# Redesigning a minibinder against a four-helix bundle protein

The target is a four-helix bundle protein from Candidatus Chloroploca.

Target sequence: MQQWDVDVQRRTLVYANKILDVVDRLPNARSASILANQLGRSATSVMANHAESTRARSVAEKIAKQGLCLQELQESHAWLALLKLRTYCDVESCDELLKETDELIGLFVASIKRFTNQ

Starting binder: DEEEEAAMEEILERAGASPDSREKIIKVFEEIAEEHGLPEEQYQPIFAATVAVLEGDEVFSPELFAEALEKILELADQ

Structure prediction before any mutation:
């Protein structure tokens, strides 16, 4: 197991946990409940798909799982931006998670590029 | 499948592709994926990975897109 895989496993776990903290603190509104469910699913899927990528049986399977991570991260970004627009979450918490979302996207892009020598 | 094409269309739309560019890139993807026997459930994630490794307007070039996609798919076959 590569150290990169271990470090990213920890980062995606911490990311998912921080997202769930935001979800737990959302106001009691129907639209907030919808967003909580969507964001919770997408953010935890990042962690799950990364874990699966570390067990991939081929480089192509690993890249496919990392592609899923990218999709879930872009979806999570959209939900966080909407939570912020609605003022459902603390602005500093949302901005921190939006920044971490972008950084995680960059990590997976860099990983895929290394496999394709680009 | 219409669901997989819609997902790929959304990825390209977010990247800023014109409708004409989206159609060309998706057609290139589907031809190469079929040639390599890629299962349809892997279309969206492999498509997303291919878009992710291309910089700027490279994603709108069918030639560069095909080259990147071929590299990704050949890693599994080698």
């Amino acid at each position: 197991m590569q150290q990169w895989d271990v470090d990213v496993q920890r980062r995606t776990l911490v990311y998912a946990n921080k997202i769930l903290d935001v979800v737990d603190r959302l106001p009691n509104a129907r639209s907030a409940s919808i967003l909580a469910n969507q964001l919770g699913r997408s953010a935890t899927s990042v962690m799950a798909n990364h874990a699966e990528s570390t067990r991939a049986r081929s480089v192509a399977e690993k890249i496919a799982k990392q592609g899923l991570c990218l999709q879930e991260l872009q979806e999570s970004h959209a939900w966080l931006a909407l939570l912020k627009l609605r003022t459902y979450c603390d602005v500093e918490s949302c901005d921190e998670l939006l920044k971490e979302t972008d950084e995680l996207i960059g990590l997976f892009v860099a990983s895929i590029k290394r496999f394709t020598n680009q | 499948d219409e669901e997989e094409e819609a997902a790929m269309e959304e990825i390209l739309e977010r990247a800023g592709a014109s409708p004409d560019s989206r159609e060309k890139i998706i057609k290139v993807f589907e031809e190469i994926a079929e040639e390599h026997g890629l299962p349809e459930e892997q279309y969206q994630p492999i498509f997303a990975a291919t878009v992710a490794v291309l910089e700027g307007d490279e994603v709108f070039s069918p030639e560069l897109f095909a080259e990147a996609l071929e590299k990704i798919l050949e890693l599994a076959d080698q």

Every structure and binding outcome here comes from computation rather than experiment.

## Binder helices 3 and 4 and the intervening loop

In terms of binding the target, V53L+A68S+I72N is predicted to make the binder inferior to the starting design, the initial baseline. In that design, V53 on helix 3 packs against target I112 and K113. On helix 4, I72 meets target I63 and T116, while A68 has no stable contact. The variant has no reliable pose. Replacing a hydrophobic isoleucine with polar asparagine is a plausible cause, but the three effects cannot be separated.

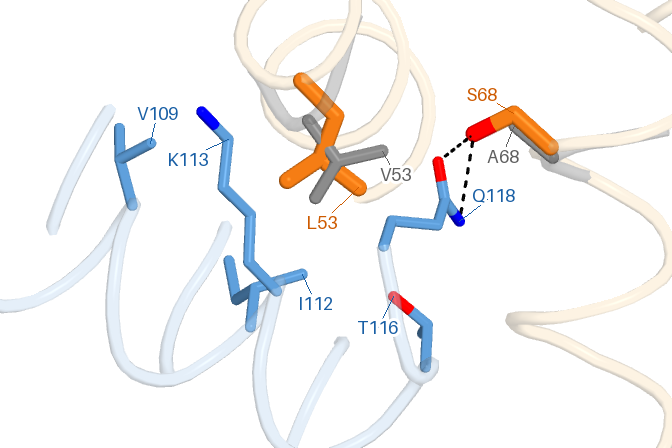
V53L and A68S near target I112, K113 and T116, with old side chains gray, new ones orange and target residues blue. These views use one predicted model apiece and draw its polar contacts as dashes; the text follows the consensus of the predictions, so the two can differ.

When introduced into this binder, F29L+A48F+E55I greatly improves predicted binding, and all three changes enter the baseline. On helix 3, A48 reaches only target Q71, whereas F48 also covers G67, where the missing side chain presumably leaves room for a ring. In the loop, I55 gives up the salt bridge from E55 to target K113, but packs on target V109 and hydrogen-bonds to K113 through the backbone. Position 29, on helix 2, has no lasting target contact either way.

Elsewhere, binder E3, I11 and R14 gain contacts with target W79, L70 and D102, respectively, while binder V53 and L75 lose some packing. Added nonpolar contact may explain the gain, though no single change can take the credit here.

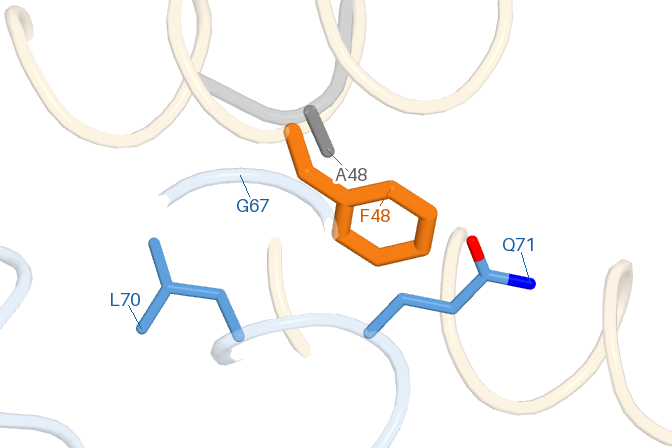
A48F beside target G67, L70 and Q71.

The V53N variant is predicted to bind far less strongly. Both residues touch target T116 and form a backbone hydrogen bond to target K113, so the contacts do not explain the drop. Possibly the amide sheds water without finding a partner for its side chain, a cost valine avoids.

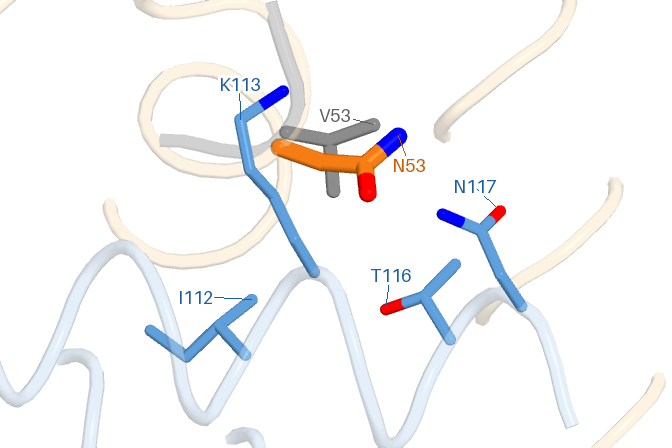
V53N near target I112, K113 and T116.

## Binder helix 1 and the face of helix 3

For A7R, the model expects binding to fall sharply. A7, on helix 1, only grazes target Q71, Q74 and E75, and with arginine no dependable pose emerges. Although a nearby glutamate could suit a positive charge, the space may be too tight for so long a side chain.

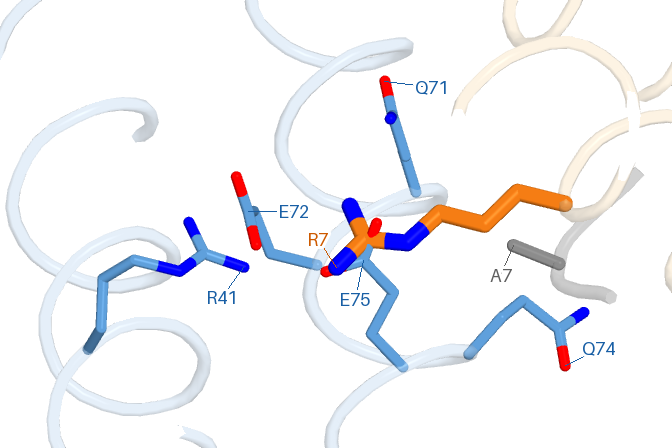
A7R laid onto the baseline pose, near target Q71, Q74 and E75.

If E3A+I46L+F48N is made, predicted binding is much poorer. The changes alter three packing sites: E3 against target W79, I46 against target A64, and F48 against target G67 and Q71. The variant cannot be placed with confidence. Losing the ring at 48 is a reasonable suspect, though the other changes may contribute.

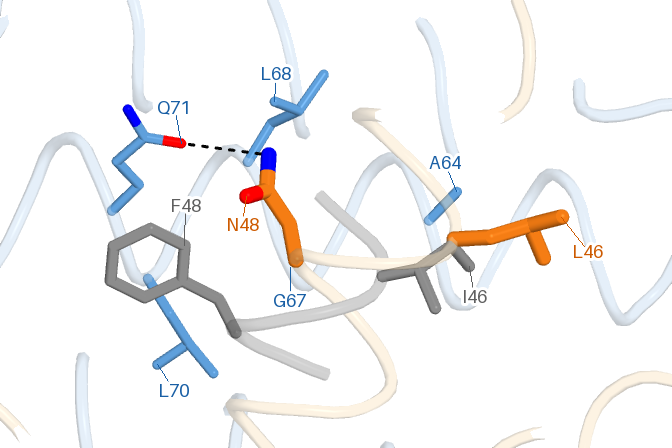
F48N and I46L near target A64, G67, L68 and Q71.

E3R+A7L+E10D is expected to leave the binder far inferior to the baseline, despite new contacts. R3 stays against target W79 and adds a salt bridge to target E75 and a hydrogen bond to target Q38. L7 packs on target Q74 and E75, and D10 hydrogen-bonds to Q74, which E10 only brushes. However, binder I11, R14 and A49 lose their packing on target L70, I105 and I63, respectively. The larger residues may shift helix 1, trading nonpolar contacts for less valuable polar ones.

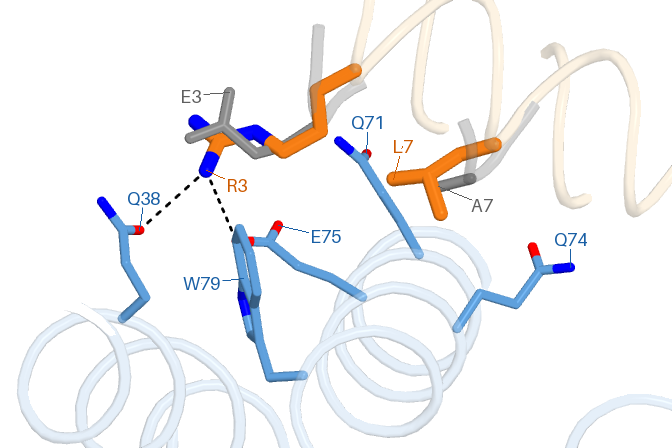
E3R and A7L near target Q38, Q74, E75 and W79.

## Around binder position 11

When introduced alone, I11F improves predicted binding and joins the baseline. Isoleucine at this helix 1 position packs on target L70, while phenylalanine spans both L70 and Q74. Binder A7 and E10 now also pack on Q74, and binder R14 hydrogen-bonds to it, although binder A49 loses target I63. The broad ring seems to fill the space better and settle the helix against the target.

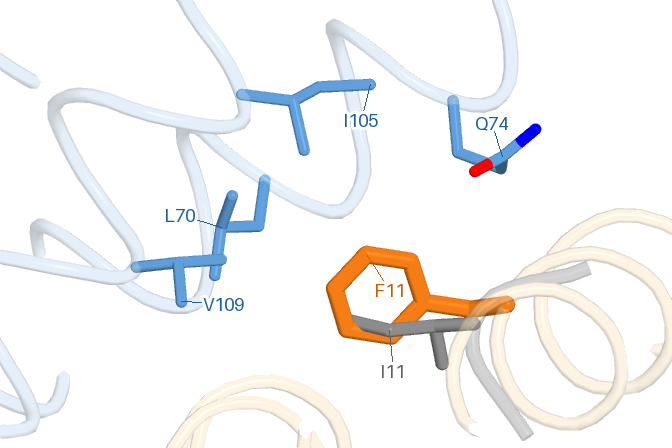
I11F among target L70, Q74, I105 and V109.

The E4Q+F11V+A49I variant is predicted to bind far less strongly and has no trustworthy pose. E4 makes only glancing contact with target Q71 and E75, so the other changes look more suspect. Valine has much less reach than F11 toward target L70 and Q74, and isoleucine may overfill the spot where A49 meets target I112.

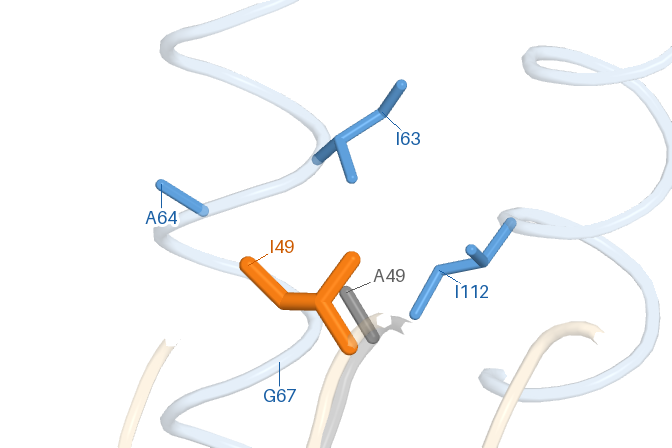
A49I near target I63, A64, G67 and I112.

For E4D+A52H, the model expects binding to drop steeply and finds no convincing pose. Aspartate keeps the charge of the peripheral E4. A52, however, sits on helix 3 against target V109 and I112, a nonpolar patch that probably accommodates a methyl group better than a bulky, polar imidazole. Neither change is tested alone.

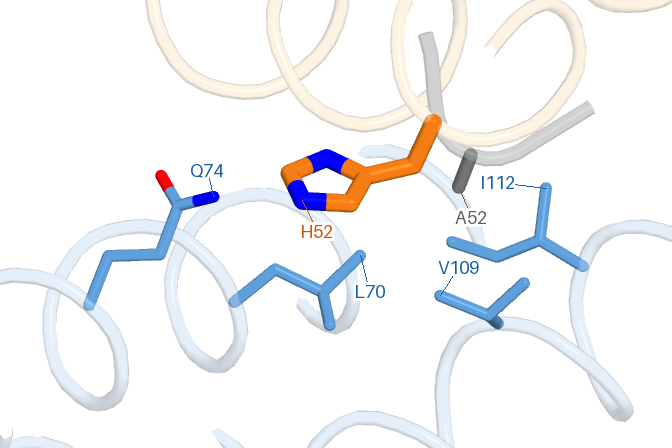
A52H near target L70, V109 and I112.

If F11A is made, binding is expected to be much poorer, with no reliable pose. Alanine removes the ring that covers target L70 and Q74. As the only change, it suggests that the interface depends on filling this space.

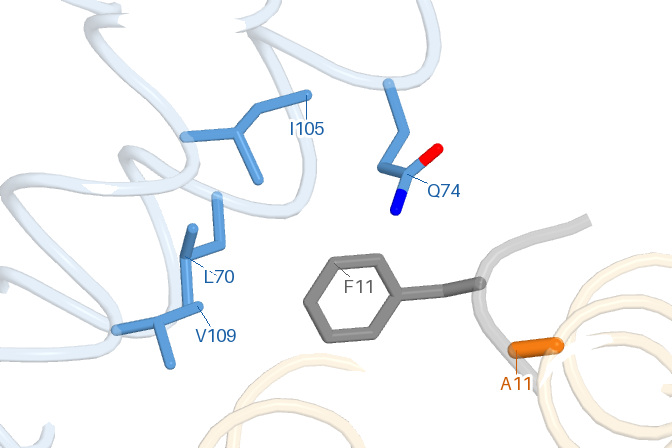
F11A near target L70, Q74, I105 and V109.

In terms of predicted binding, F11R+F48I+K71E falls far below the baseline, and its placement is uncertain. Both rings touching target L70 disappear: one becomes a charged side chain, the other a branched one that may cover target G67 and Q71 poorly. K71E reverses a helix 4 charge that scarcely reaches target T116 and N117. The lost rings are the likelier cause.

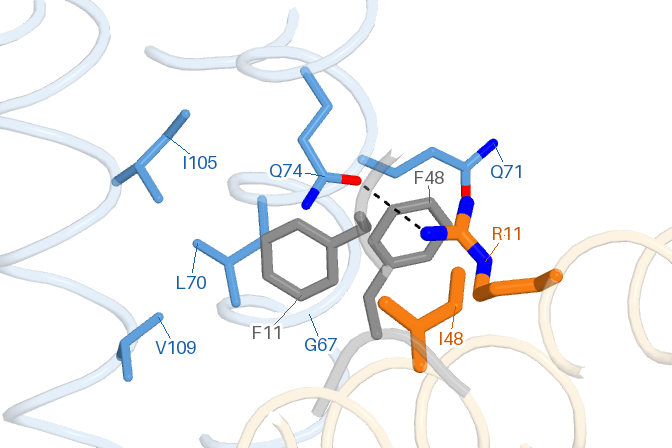
F48I and F11R near target G67, L70, Q71 and Q74.

On its own, F11S severely impairs modelled binding and leaves no dependable pose. A hydroxyl could in principle pair with target Q74, but serine, like alanine, appears too small to replace the ring's packing on target L70.

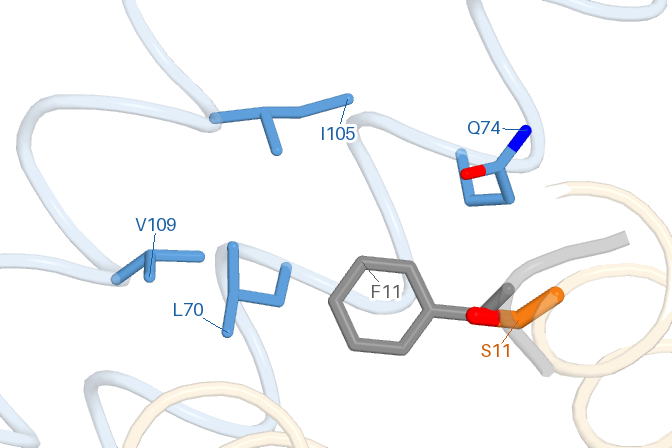
F11S laid onto the baseline pose, near target L70 and Q74.

## The interface rim and binder position 48

The E4K+A7G+R14N variant is predicted to bind much less strongly, without a credible pose. In the baseline, R14 on helix 1 forms a salt bridge with target D102, hydrogen-bonds to target Q74 and packs on target I105. Asparagine lacks both its charge and its reach. Glycine removes the methyl that A7 rests on target Q74 and may loosen the helix, while E4K reverses a peripheral charge. Their separate costs are unknown.

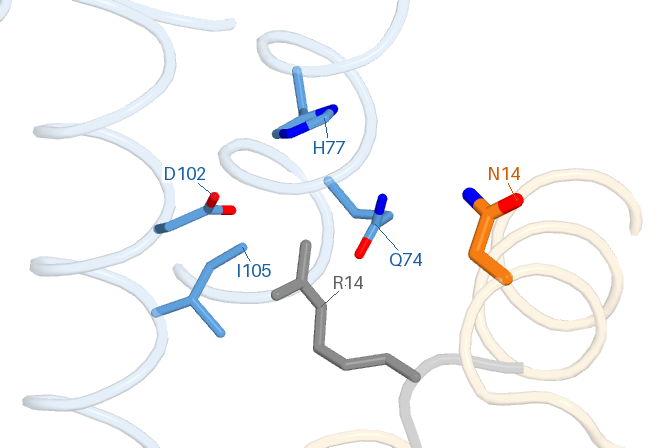
R14N laid onto the baseline pose, near target Q74, D102 and I105.

For A6L+D57E, the model expects binding to rise, and both changes are carried into the baseline. Position 6 on helix 1 has no persistent target contact before or after, and loop residue 57 only skims target K113 in either form. Binder Q44 even loses a hydrogen bond to target Q71. The contacts offer no explanation for this gain.

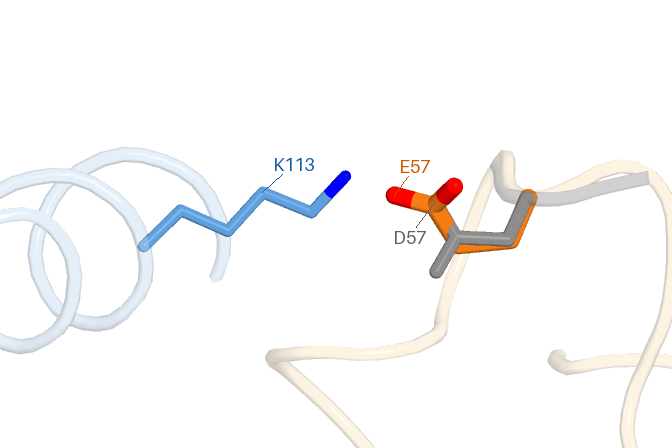
D57E beside target K113.

If F48Y is made, predicted binding is comparable, and the baseline keeps phenylalanine. Both rings pack on target G67, L70 and Q71. Binder E10 and Q44 gain hydrogen bonds to target Q74 and Q71, respectively, while binder E3 loses its bond to target Q38, and binder A7 and E10 lose packing on Q74. The ring appears to be what matters, with the hydroxyl tolerated.

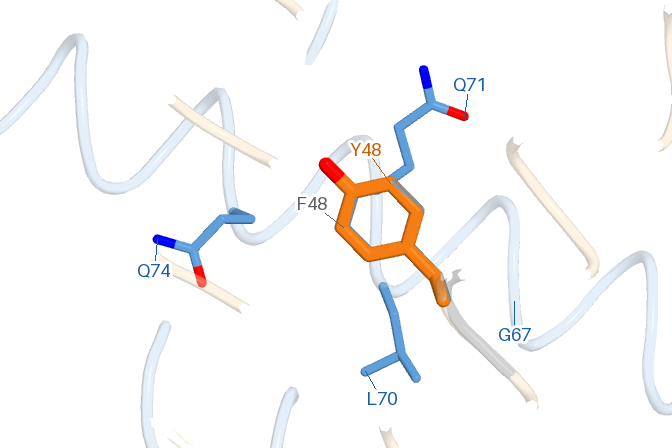
F48Y against target G67, L70 and Q71.

F48A is expected to make the binder far inferior to the baseline. Without the ring over target G67, L70 and Q71, no reliable pose remains. This lone reversion supports the inference that A48F contributes to the earlier three-change gain.

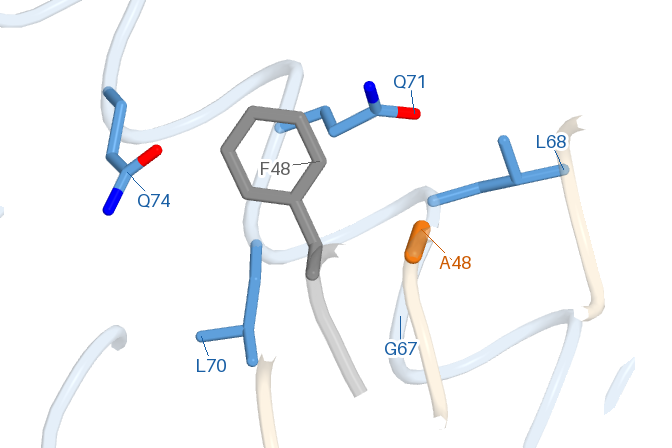
F48A near target G67, L70 and Q71.

When introduced into the baseline, R14Y greatly impairs predicted binding. Tyrosine still packs on target I105 but loses the salt bridge to target D102 and the hydrogen bond to target Q74. Binder E3 also loses its bond to target Q38. Bulk alone seems insufficient at a site where arginine has two polar partners.

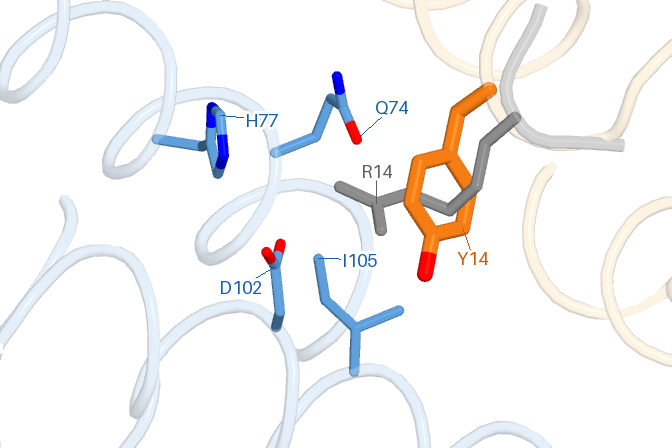
R14Y near target Q74, D102 and I105.

## The whole interface

The best design carries A6L+I11F+F29L+A48F+E55I+D57E. It has a confidently modelled interface and is predicted to bind far better than the starting binder.

Final binder: DEEEELAMEEFLERAGASPDSREKIIKVLEEIAEEHGLPEEQYQPIFFATVAVLIGEEVFSPELFAEALEKILELADQ

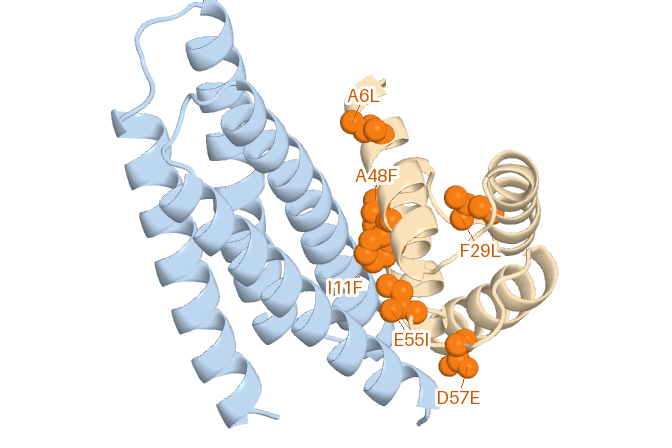
The final complex, with the target pale blue, the binder pale orange and side chains that differ from the start as orange spheres.

The predictions favor two aromatic anchors around target L70: phenylalanine at binder 11, reaching target Q74, and phenylalanine or tyrosine at binder 48, covering target G67 and Q71. They also favor arginine at binder 14, whose length and charge serve target D102, Q74 and I105 together.

Around these anchors, the preferred design uses nonpolar side chains. Binder P45 and I46 meet target A64, binder A49, A52 and I55 cover the target's V109 and I112 patch, and binder V53 and I72 rest on target T116. Alanine appears to suit binder 7, 49 and 52, though the evidence for the last two comes only from combined changes. The roles of binder L6, L29 and E57 remain unexplained.

The predictions argue against shrinking either anchor, removing the charge at binder 14, or placing arginine at 7 or asparagine at 53. They also suggest that extra hydrogen bonds and salt bridges at the rim are a poor exchange for packing on the target's hydrophobic residues.